Side-chain swaps in a minibinder for MsrB

The target is peptide methionine sulfoxide reductase MsrB from Gammaproteobacteria.

Target sequence: MLTWNDVLRFANEGNPAPDQTVERSDEEWAALLSPEQYHVTRQAGTERAFSNEMCSRFEPGDYSCVCCDTLLFAGDQKFESGTGWPSFTQPVAENAIAYHNDPSFGRNRIEALCNTCGAHLGHVFPDGPPPGGLRYCMNAAALQKRDDSGDQAHAKPAPGAN

Starting binder sequence: MSLEERFREELEEVFEELGIDDEEILEDMEKLLEHYLKINGEDADDDKLWYAVMNQYDSVREVVEDEEKAEKLIEAMIEIMKKVLKQ

The predicted pose of the binder on its target:
């Protein structure tokens, strides 16, 4: 289970190696993503609070990166934070998320990115529920909810990894 | 006057002072206060207030293009929350 000290260590000392990497040009990403998805994930934008139903949904299933389809969060880690953004307590794996210092607004926050493709996802905070104390505050536009029918175990074929 | 009513009244004064005319941002800030009360009660700890409000900074910046106005609004929101929570 990751802790705030683990997050700070990753941001300051280096992120764990991902299982794989996915690299595409900005033009390729823009062709694959909606304008909102591109703005959030490739330009570090932020959706308006309470603008997406994902924040209030708690059906079983997993959440993947909208860009590269890498699994990021399990539905059982999702909790109601009341912030208007989908919130999670832990990623599915220690190496799913990359962490960067974000000193915006004269204070340091920790940006959360997809460790596989570099998509901006949101921020992680130490004000989450016990035992981990973490709140991954994610843009819904950066995530894709997996279909819980069972067909998604072998998921939409990603374009060939290069 | 209730804590929620005082929060909204003071926040409206800040919106007017800064020239911000966005009812959706104001409503989102009210929802944030409701959430804060559910999670923390009337605890006015500076770090808890900061973490609760910093999500709003990014969404405010998407609408309020003037960075200085956005920062002032967020700083004012934190101070108003601190004030109303302490009564």
């Amino acid at each position: 289970m990751l802790t705030w000290n683990d997050v700070l260590r990753f941001a300051n000392e280096g992120n764990p190696a991902p299982d794989q990497t996915v690299e595409r040009s900005d033009e390729e990403w823009a062709a694959l993503l909606s304008p909102e998805q591109y703005h959030v994930t490739r330009q570090a934008g932020t959706e308006r609070a309470f603008s997406n139903e994902m924040c209030s949904r708690f059906e079983p299933g997993d959440y993947s990166c909208v860009c590269c389809d890498t699994l990021l969060f399990a539905g059982d880690q999702k909790f109601e934070s009341g912030t208007g953004w989908p919130s999670f307590t832990q990623p599915v794996a220690e190496n799913a998320i990359a962490y960067h210092n974000d000193p915006s607004f004269g204070r340091n926050r920790i940006e959360a990115l997809c460790n596989t493709c570099g998509a901006h996802l949101g921020h992680v905070f130490p004000d989450g529920p016990p035992p981990g104390g973490l709140r991954y505050c994610m843009n819904a536009a950066a995530l894709q909810k997996r279909d819980d029918s069972g067909d998604q175990a072998h998921a939409k074929p990603a374009p060939g990894a290069n | 006057m209730s804590l929620e009513e005082r929060f909204r009244e003071e926040l409206e004064e800040v919106f007017e002072e800064l020239g911000i005319d966005d009812e959706e941002i104001l409503e989102d800030m009210e929802k944030l206060l409701e959430h804060y009360l559910k999670i923390n009660g009337e605890d006015a700890d500076d770090d808890k207030l900061w973490y609760a409000v910093m999500n709003q900074y990014d969404s405010v910046r998407e609408v309020v293009e003037d960075e200085e106005k956005a920062e002032k609004l967020i700083e004012a929101m934190i101070e108003i929350m601190k004030k109303v929570l302490k009564q």

All structures and binding effects described here come from computation, and none is an experimental measurement.

Round 1. Binder N55, in helix 3, lies against target W85, F125 and C137. What does the swap N55W do? Prediction: The modelled interaction gets weaker, so the starting design remains the incumbent, the best so far. The tryptophan keeps target W85 but trades F125 and C137 for A49 and T83. Its ring is probably too large for the space that asparagine occupies.

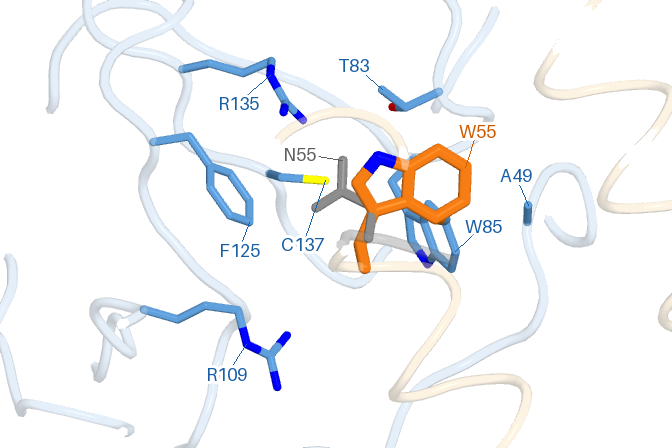
N55W with target W85, F125 and C137 nearby; in close-ups the old side chain is gray, the new one orange and the target's residues blue. Here and below, any dashes link polar atoms that lie close in one sampled model; the text follows the consensus of the predictions, so the two can differ.

Round 2. Binder D43 sits in a loop with no lasting hold on the target, while Q56, in helix 3, grazes target A49 and W85. How does D43N with Q56Y compare? Prediction: The pair comes out about level with the incumbent and is not kept. N43 makes no stable contact either, and Y56 rests more fully against target A49 and W85, with no net benefit evident.

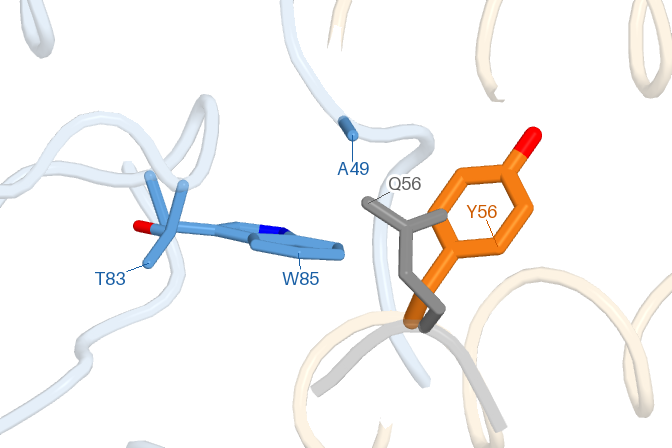
Q56Y beside target A49, T83 and W85.

Round 3. Binder E71, in helix 4, leans on target F105. What happens when E71A trims it to a methyl group? Prediction: Computed binding is essentially unchanged, and the incumbent stays. Alanine still meets target F105, while nearby contacts rearrange, with binder W50 moving from target R109 to F105. The acid group seems dispensable beside this aromatic ring.

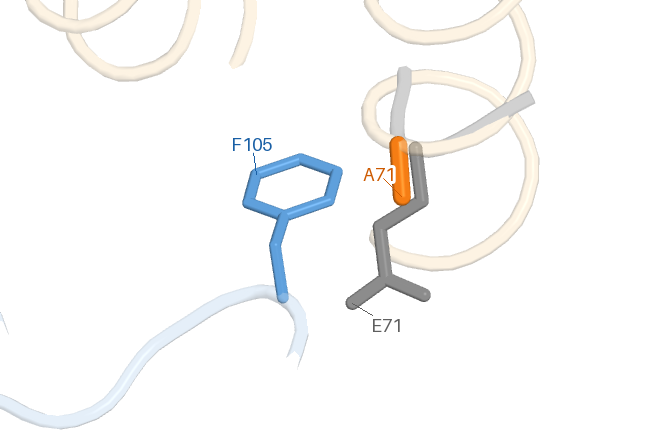
E71A next to target F105.

Round 4. In helix 3, binder D58 touches target T46 and forms a salt bridge with R109. Binder E62 also touches T46, and hydrogen bonds to its backbone and to target H39. What follows from D58E plus E62R? Prediction: Together they are predicted to impair binding and are dropped. The binder cannot be placed reliably, so its new contacts are unknown. Lengthening one acid and reversing the other's charge could each disturb these polar pairings.

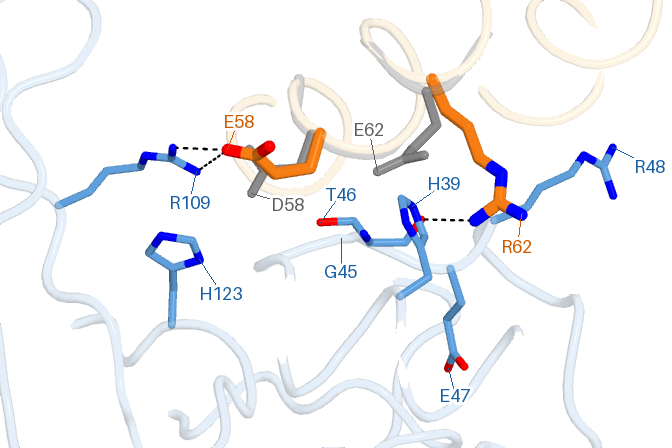
D58E and E62R among target H39, T46, R48 and R109.

Round 5. What about E62H alone, which puts an imidazole in place of the binder acid that bonds to target H39 and the T46 backbone? Prediction: This design comes out behind the incumbent. The histidine only brushes target T46 and R48, and both hydrogen bonds are gone. Glutamate's reach and its accepting oxygens probably matter here.

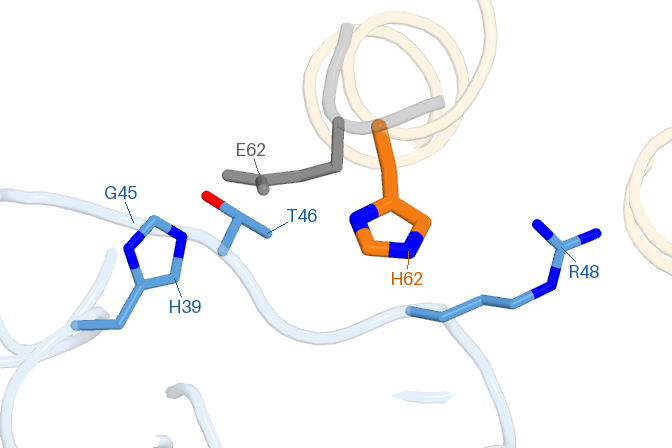
E62H near target H39, T46 and R48.

Round 6. Binder Y57, in helix 3, rests on target F105, and binder E62 engages target H39 and T46. How do Y57K and E62M fare together? Prediction: The combination is computed to be unfavorable and is set aside. No dependable bound arrangement emerges. Methionine cannot reproduce glutamate's hydrogen bonds and lysine lacks an aromatic face, so either swap could be responsible.

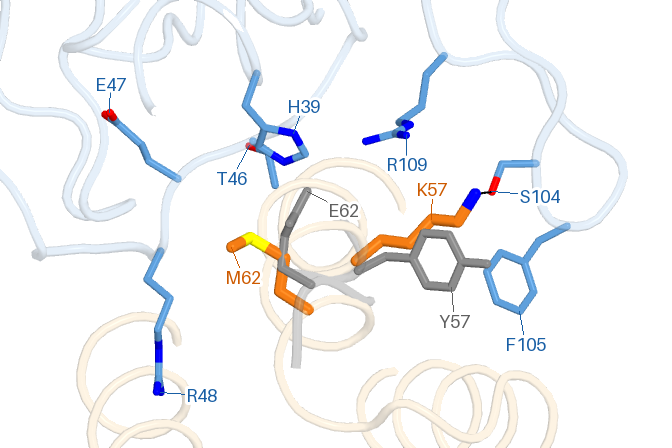
Y57K and E62M with target H39, T46, F105 and R109.

Round 7. Binder Y51, in helix 3, lies across target F125, P126 and D127 and has a backbone hydrogen bond with R135. What is the effect of Y51M? Prediction: The swap weakens the modelled interaction and is not retained. Methionine reaches the same patch, but the bond with target R135 disappears and binder W50 shifts from target R109 to F105. A flat, rigid ring may seat this part of the helix better than a flexible chain.

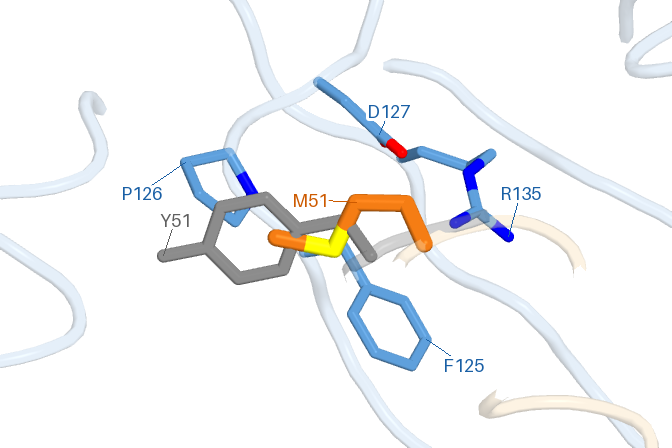
Y51M against target F125, P126, D127 and R135.

Round 8. Binder Y51 covers target F125 through D127, and binder I74, in helix 4, contacts target F105. What if Y51V is combined with I74Y? Prediction: The incumbent stays, as the variant falls behind it. The modelled placement is too uncertain for contacts to be read. Losing the ring at 51 is a plausible cause, given round 7, but crowding at 74 could also contribute.

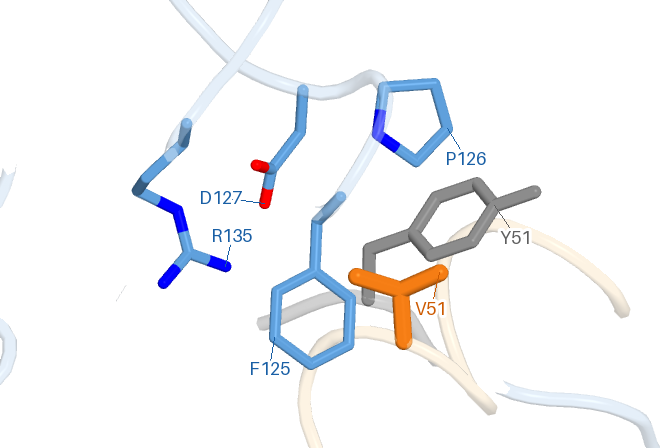
Y51V with target F125, P126, D127 and R135.

Round 9. Binder D58 pairs its charge with target R109 next to T46, and binder E71 touches target F105. Where do D58N and E71L leave the design? Prediction: They leave it with weaker computed binding and are discarded. L71 still meets target F105 and N58 still meets T46, but the salt bridge to R109 becomes a hydrogen bond. Binder W50 also loses target R109, and binder E62 no longer rests against T46. Since 71 tolerates alanine, the missing charge at 58 is the likelier cause, though it is not tested alone.

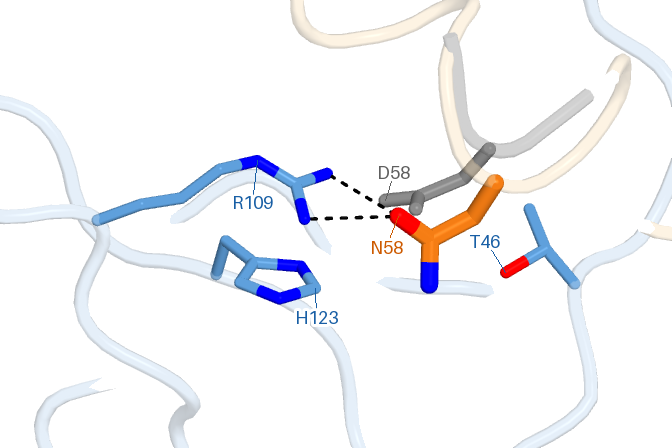
D58N near target T46, R109 and H123.

Round 10. Binder D28, in helix 2, forms a salt bridge with target R48, and binder E75, in helix 4, lies against target F105. How do the hydrophobic swaps D28I and E75L perform? Prediction: The pair is unfavorable in the model and goes no further. I28 contacts target R48 and F50, and L75 keeps F105. However, the salt bridge from 28 is lost, as is binder E62's hold on target T46. The added nonpolar contact apparently fails to make up for these polar losses.

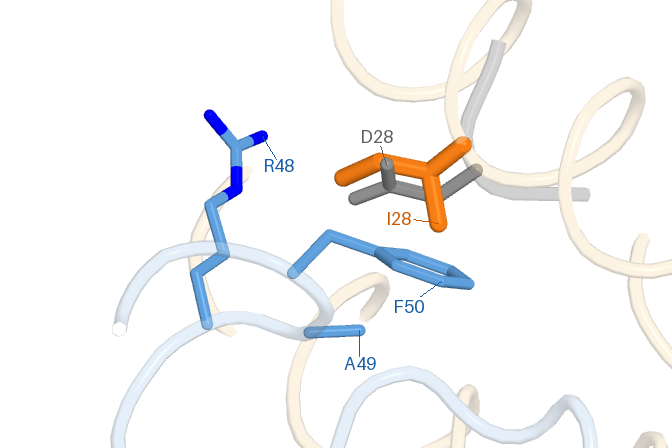
D28I beside target R48, A49 and F50.

Round 11. Binder A52, in helix 3, has no consistent contact with the target. What does A52V bring? Prediction: The modelled interaction gets much stronger, and this design becomes the incumbent. Valine only skims target D127 and R135, too little to explain so large a gain. It may fill a small gap or steady the neighboring binder Y51.

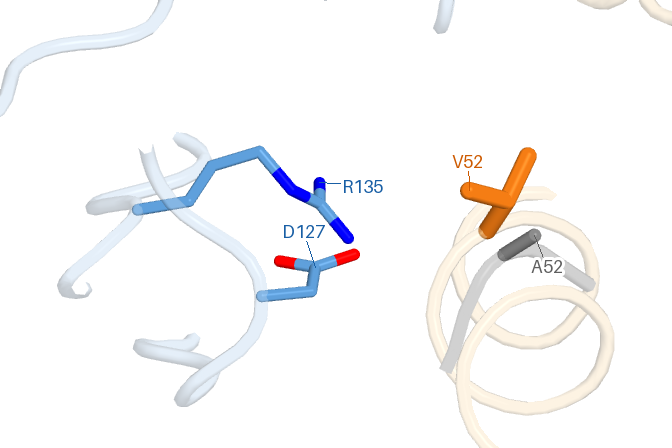
A52V near target D127 and R135.

Round 12. With V52 in place, binder Q56 lightly contacts target A49, F50, T83 and W85. What does Q56Y do by itself? Prediction: It comes out far behind and is rejected. The tyrosine presses against target A49 and W85 and hydrogen bonds to the T83 backbone. Meanwhile, binder E24 loses its salt bridge with target R48, and binder I39 leaves target S81. The ring may displace helix 2. The same swap is neutral alongside D43N in round 2, so its cost seems to depend on the surrounding sequence.

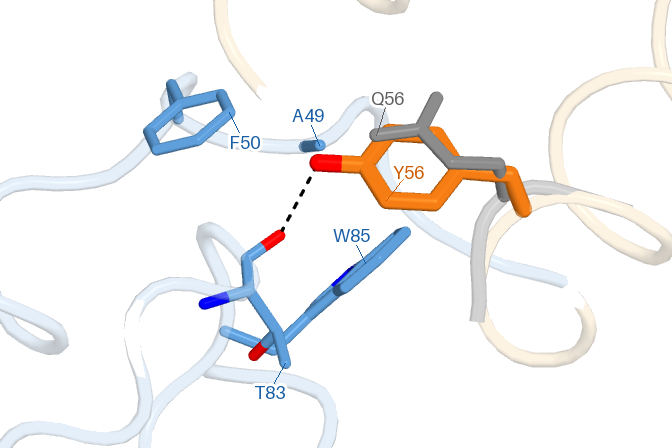
Q56Y among target A49, F50, T83 and W85.

Round 13. Binder V63, in helix 3, does not regularly touch the target. What comes of adding a carbon with V63I? Prediction: The swap is predicted to impair binding severely, and the incumbent stands. Isoleucine just reaches target R48, while binder N55 loses target C137 and binder S59 loses target W85. Binder R61 also approaches the like-charged target R109. The extra bulk may nudge helix 3 out of position.

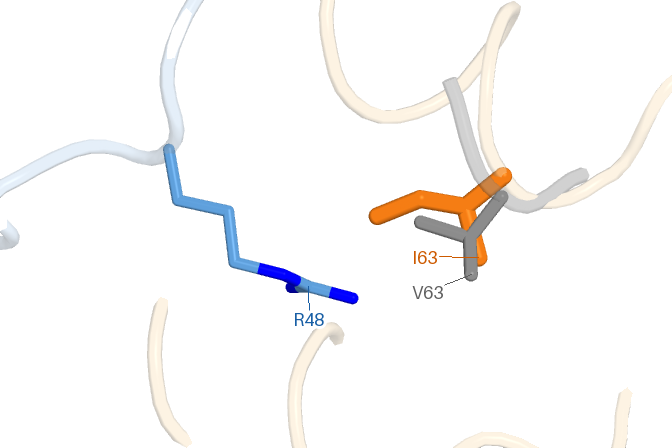
V63I next to target R48.

Round 14. Binder H35, in helix 2, touches target F50 and G82, and binder S59, in helix 3, sits against target W85. What is the result of H35N with S59A? Prediction: This pair comes out ahead, and both swaps join V52 in the incumbent. N35 gives up target F50 but hydrogen bonds to the G82 backbone, and binder D28 picks up F50. A59 stays on target W85. An amide suits exposed backbone and a methyl suits an aromatic face, so either swap may supply the gain.

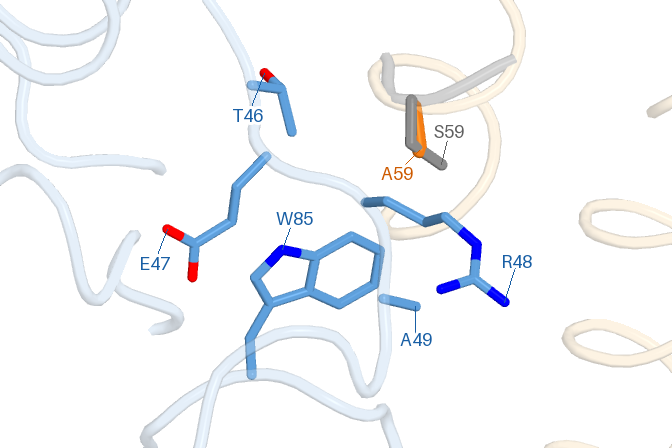
S59A with target R48, A49 and W85.

Round 15. Binder Y51 still spans target F125, P126 and D127, with its backbone bond to R135. Does removing its hydroxyl through Y51F matter? Prediction: The model finds no appreciable difference, so tyrosine stays. Phenylalanine preserves all of those contacts. Taken with the methionine result, this suggests that the ring matters and the hydroxyl adds little.

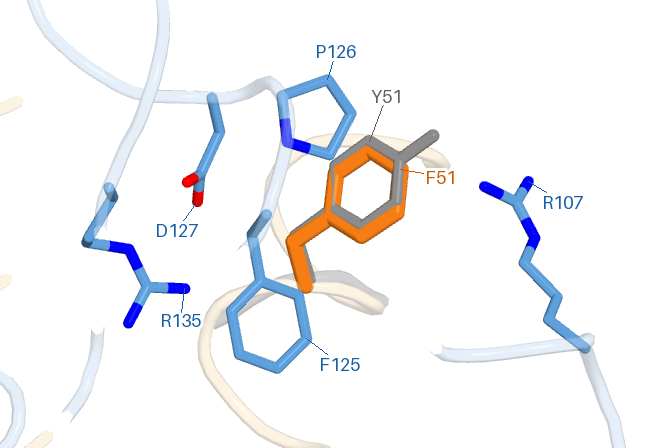
Y51F against target F125, P126, D127 and R135.

Round 16. In the incumbent, binder N55 contacts target W85 and C137. What happens with N55P, which puts a proline within helix 3? Prediction: The swap is predicted to improve binding and is carried forward. Proline keeps both contacts and adds target F125, although binder R61 moves near the positive target R109. Proline often strains a helix, but its compact nonpolar ring seems to fit a space that tryptophan does not.

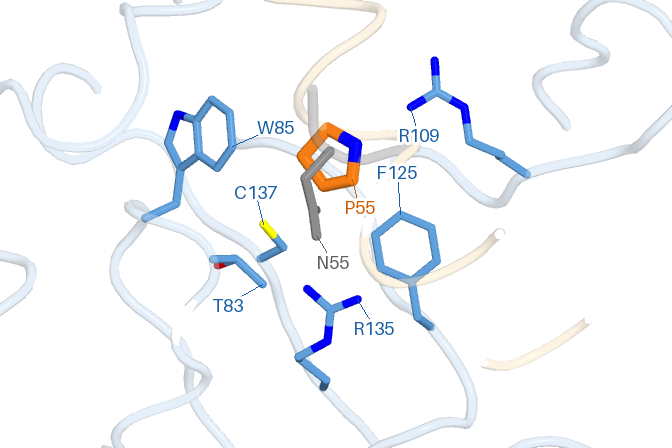
N55P among target W85, F125 and C137.

Round 17. Binder E24, in helix 2, lies along target R48 and forms a salt bridge with it, while binder E62 bonds to target H39 and the T46 backbone. How does E24V with E62S turn out? Prediction: The modelled interaction weakens, and neither swap is kept. V24 still touches target R48, but binder E24 and D28's salt bridges to it are lost, and binder D22 forms one instead. S62 merely grazes target T46, without glutamate's hydrogen bonds. Both sites lose polar contacts, so the cost cannot be assigned to either alone.

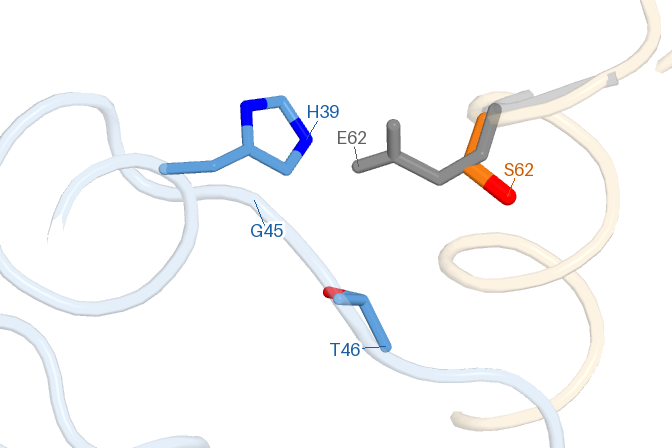
E62S near target H39, G45 and T46.

The best design overall is the incumbent from round 16, carrying H35N, A52V, N55P and S59A. It is predicted to bind far better than the starting design, and its interface is modelled with confidence.

Final binder sequence: MSLEERFREELEEVFEELGIDDEEILEDMEKLLENYLKINGEDADDDKLWYVVMPQYDAVREVVEDEEKAEKLIEAMIEIMKKVLKQ

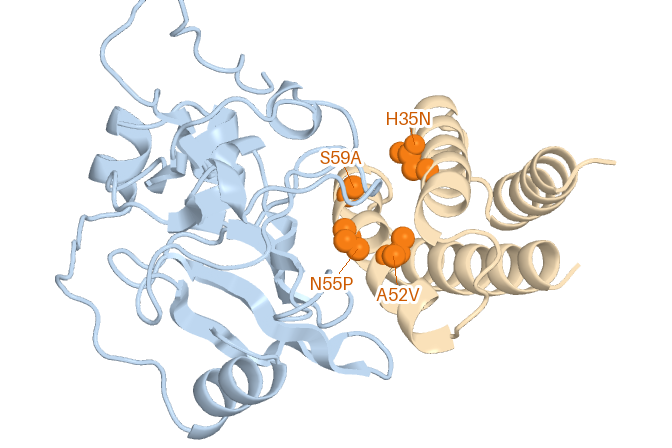
The final complex, with the target pale blue, the binder pale orange and the side chains that differ from the start shown as orange spheres.

What does this target want from a binder? The predictions favor a closely fitted helix 3. Binder position 51 does best with an aromatic ring, tyrosine or phenylalanine, over target F125, P126 and D127. Valine at 52 gives a large computed gain despite little direct contact. At 55, compact proline suits target W85, F125 and C137. Alanine at 59 against target W85 is favored together with asparagine at 35, which bonds to the target's G82 backbone.

Around that center, the predictions favor keeping the binder's acids: E62 for target H39 and the T46 backbone, D58 for target R109, and E24 and D28 for target R48. Every design that replaces one comes out behind, though only E62 is changed on its own. Target F105 is surrounded by binder M54, Y57, E71, I74 and E75, of which 71 tolerates alanine. The final model also pairs binder D47 with target R107 and binder K48 with target D127, but no round tests these.

The predictions argue against a flexible chain at binder position 51 and against extra bulk as tryptophan at 55, isoleucine at 63 or, once V52 is present, tyrosine at 56. Each of these bulkier swaps gains contacts in the model while giving up existing ones, so a swap needs to be judged across the whole interface.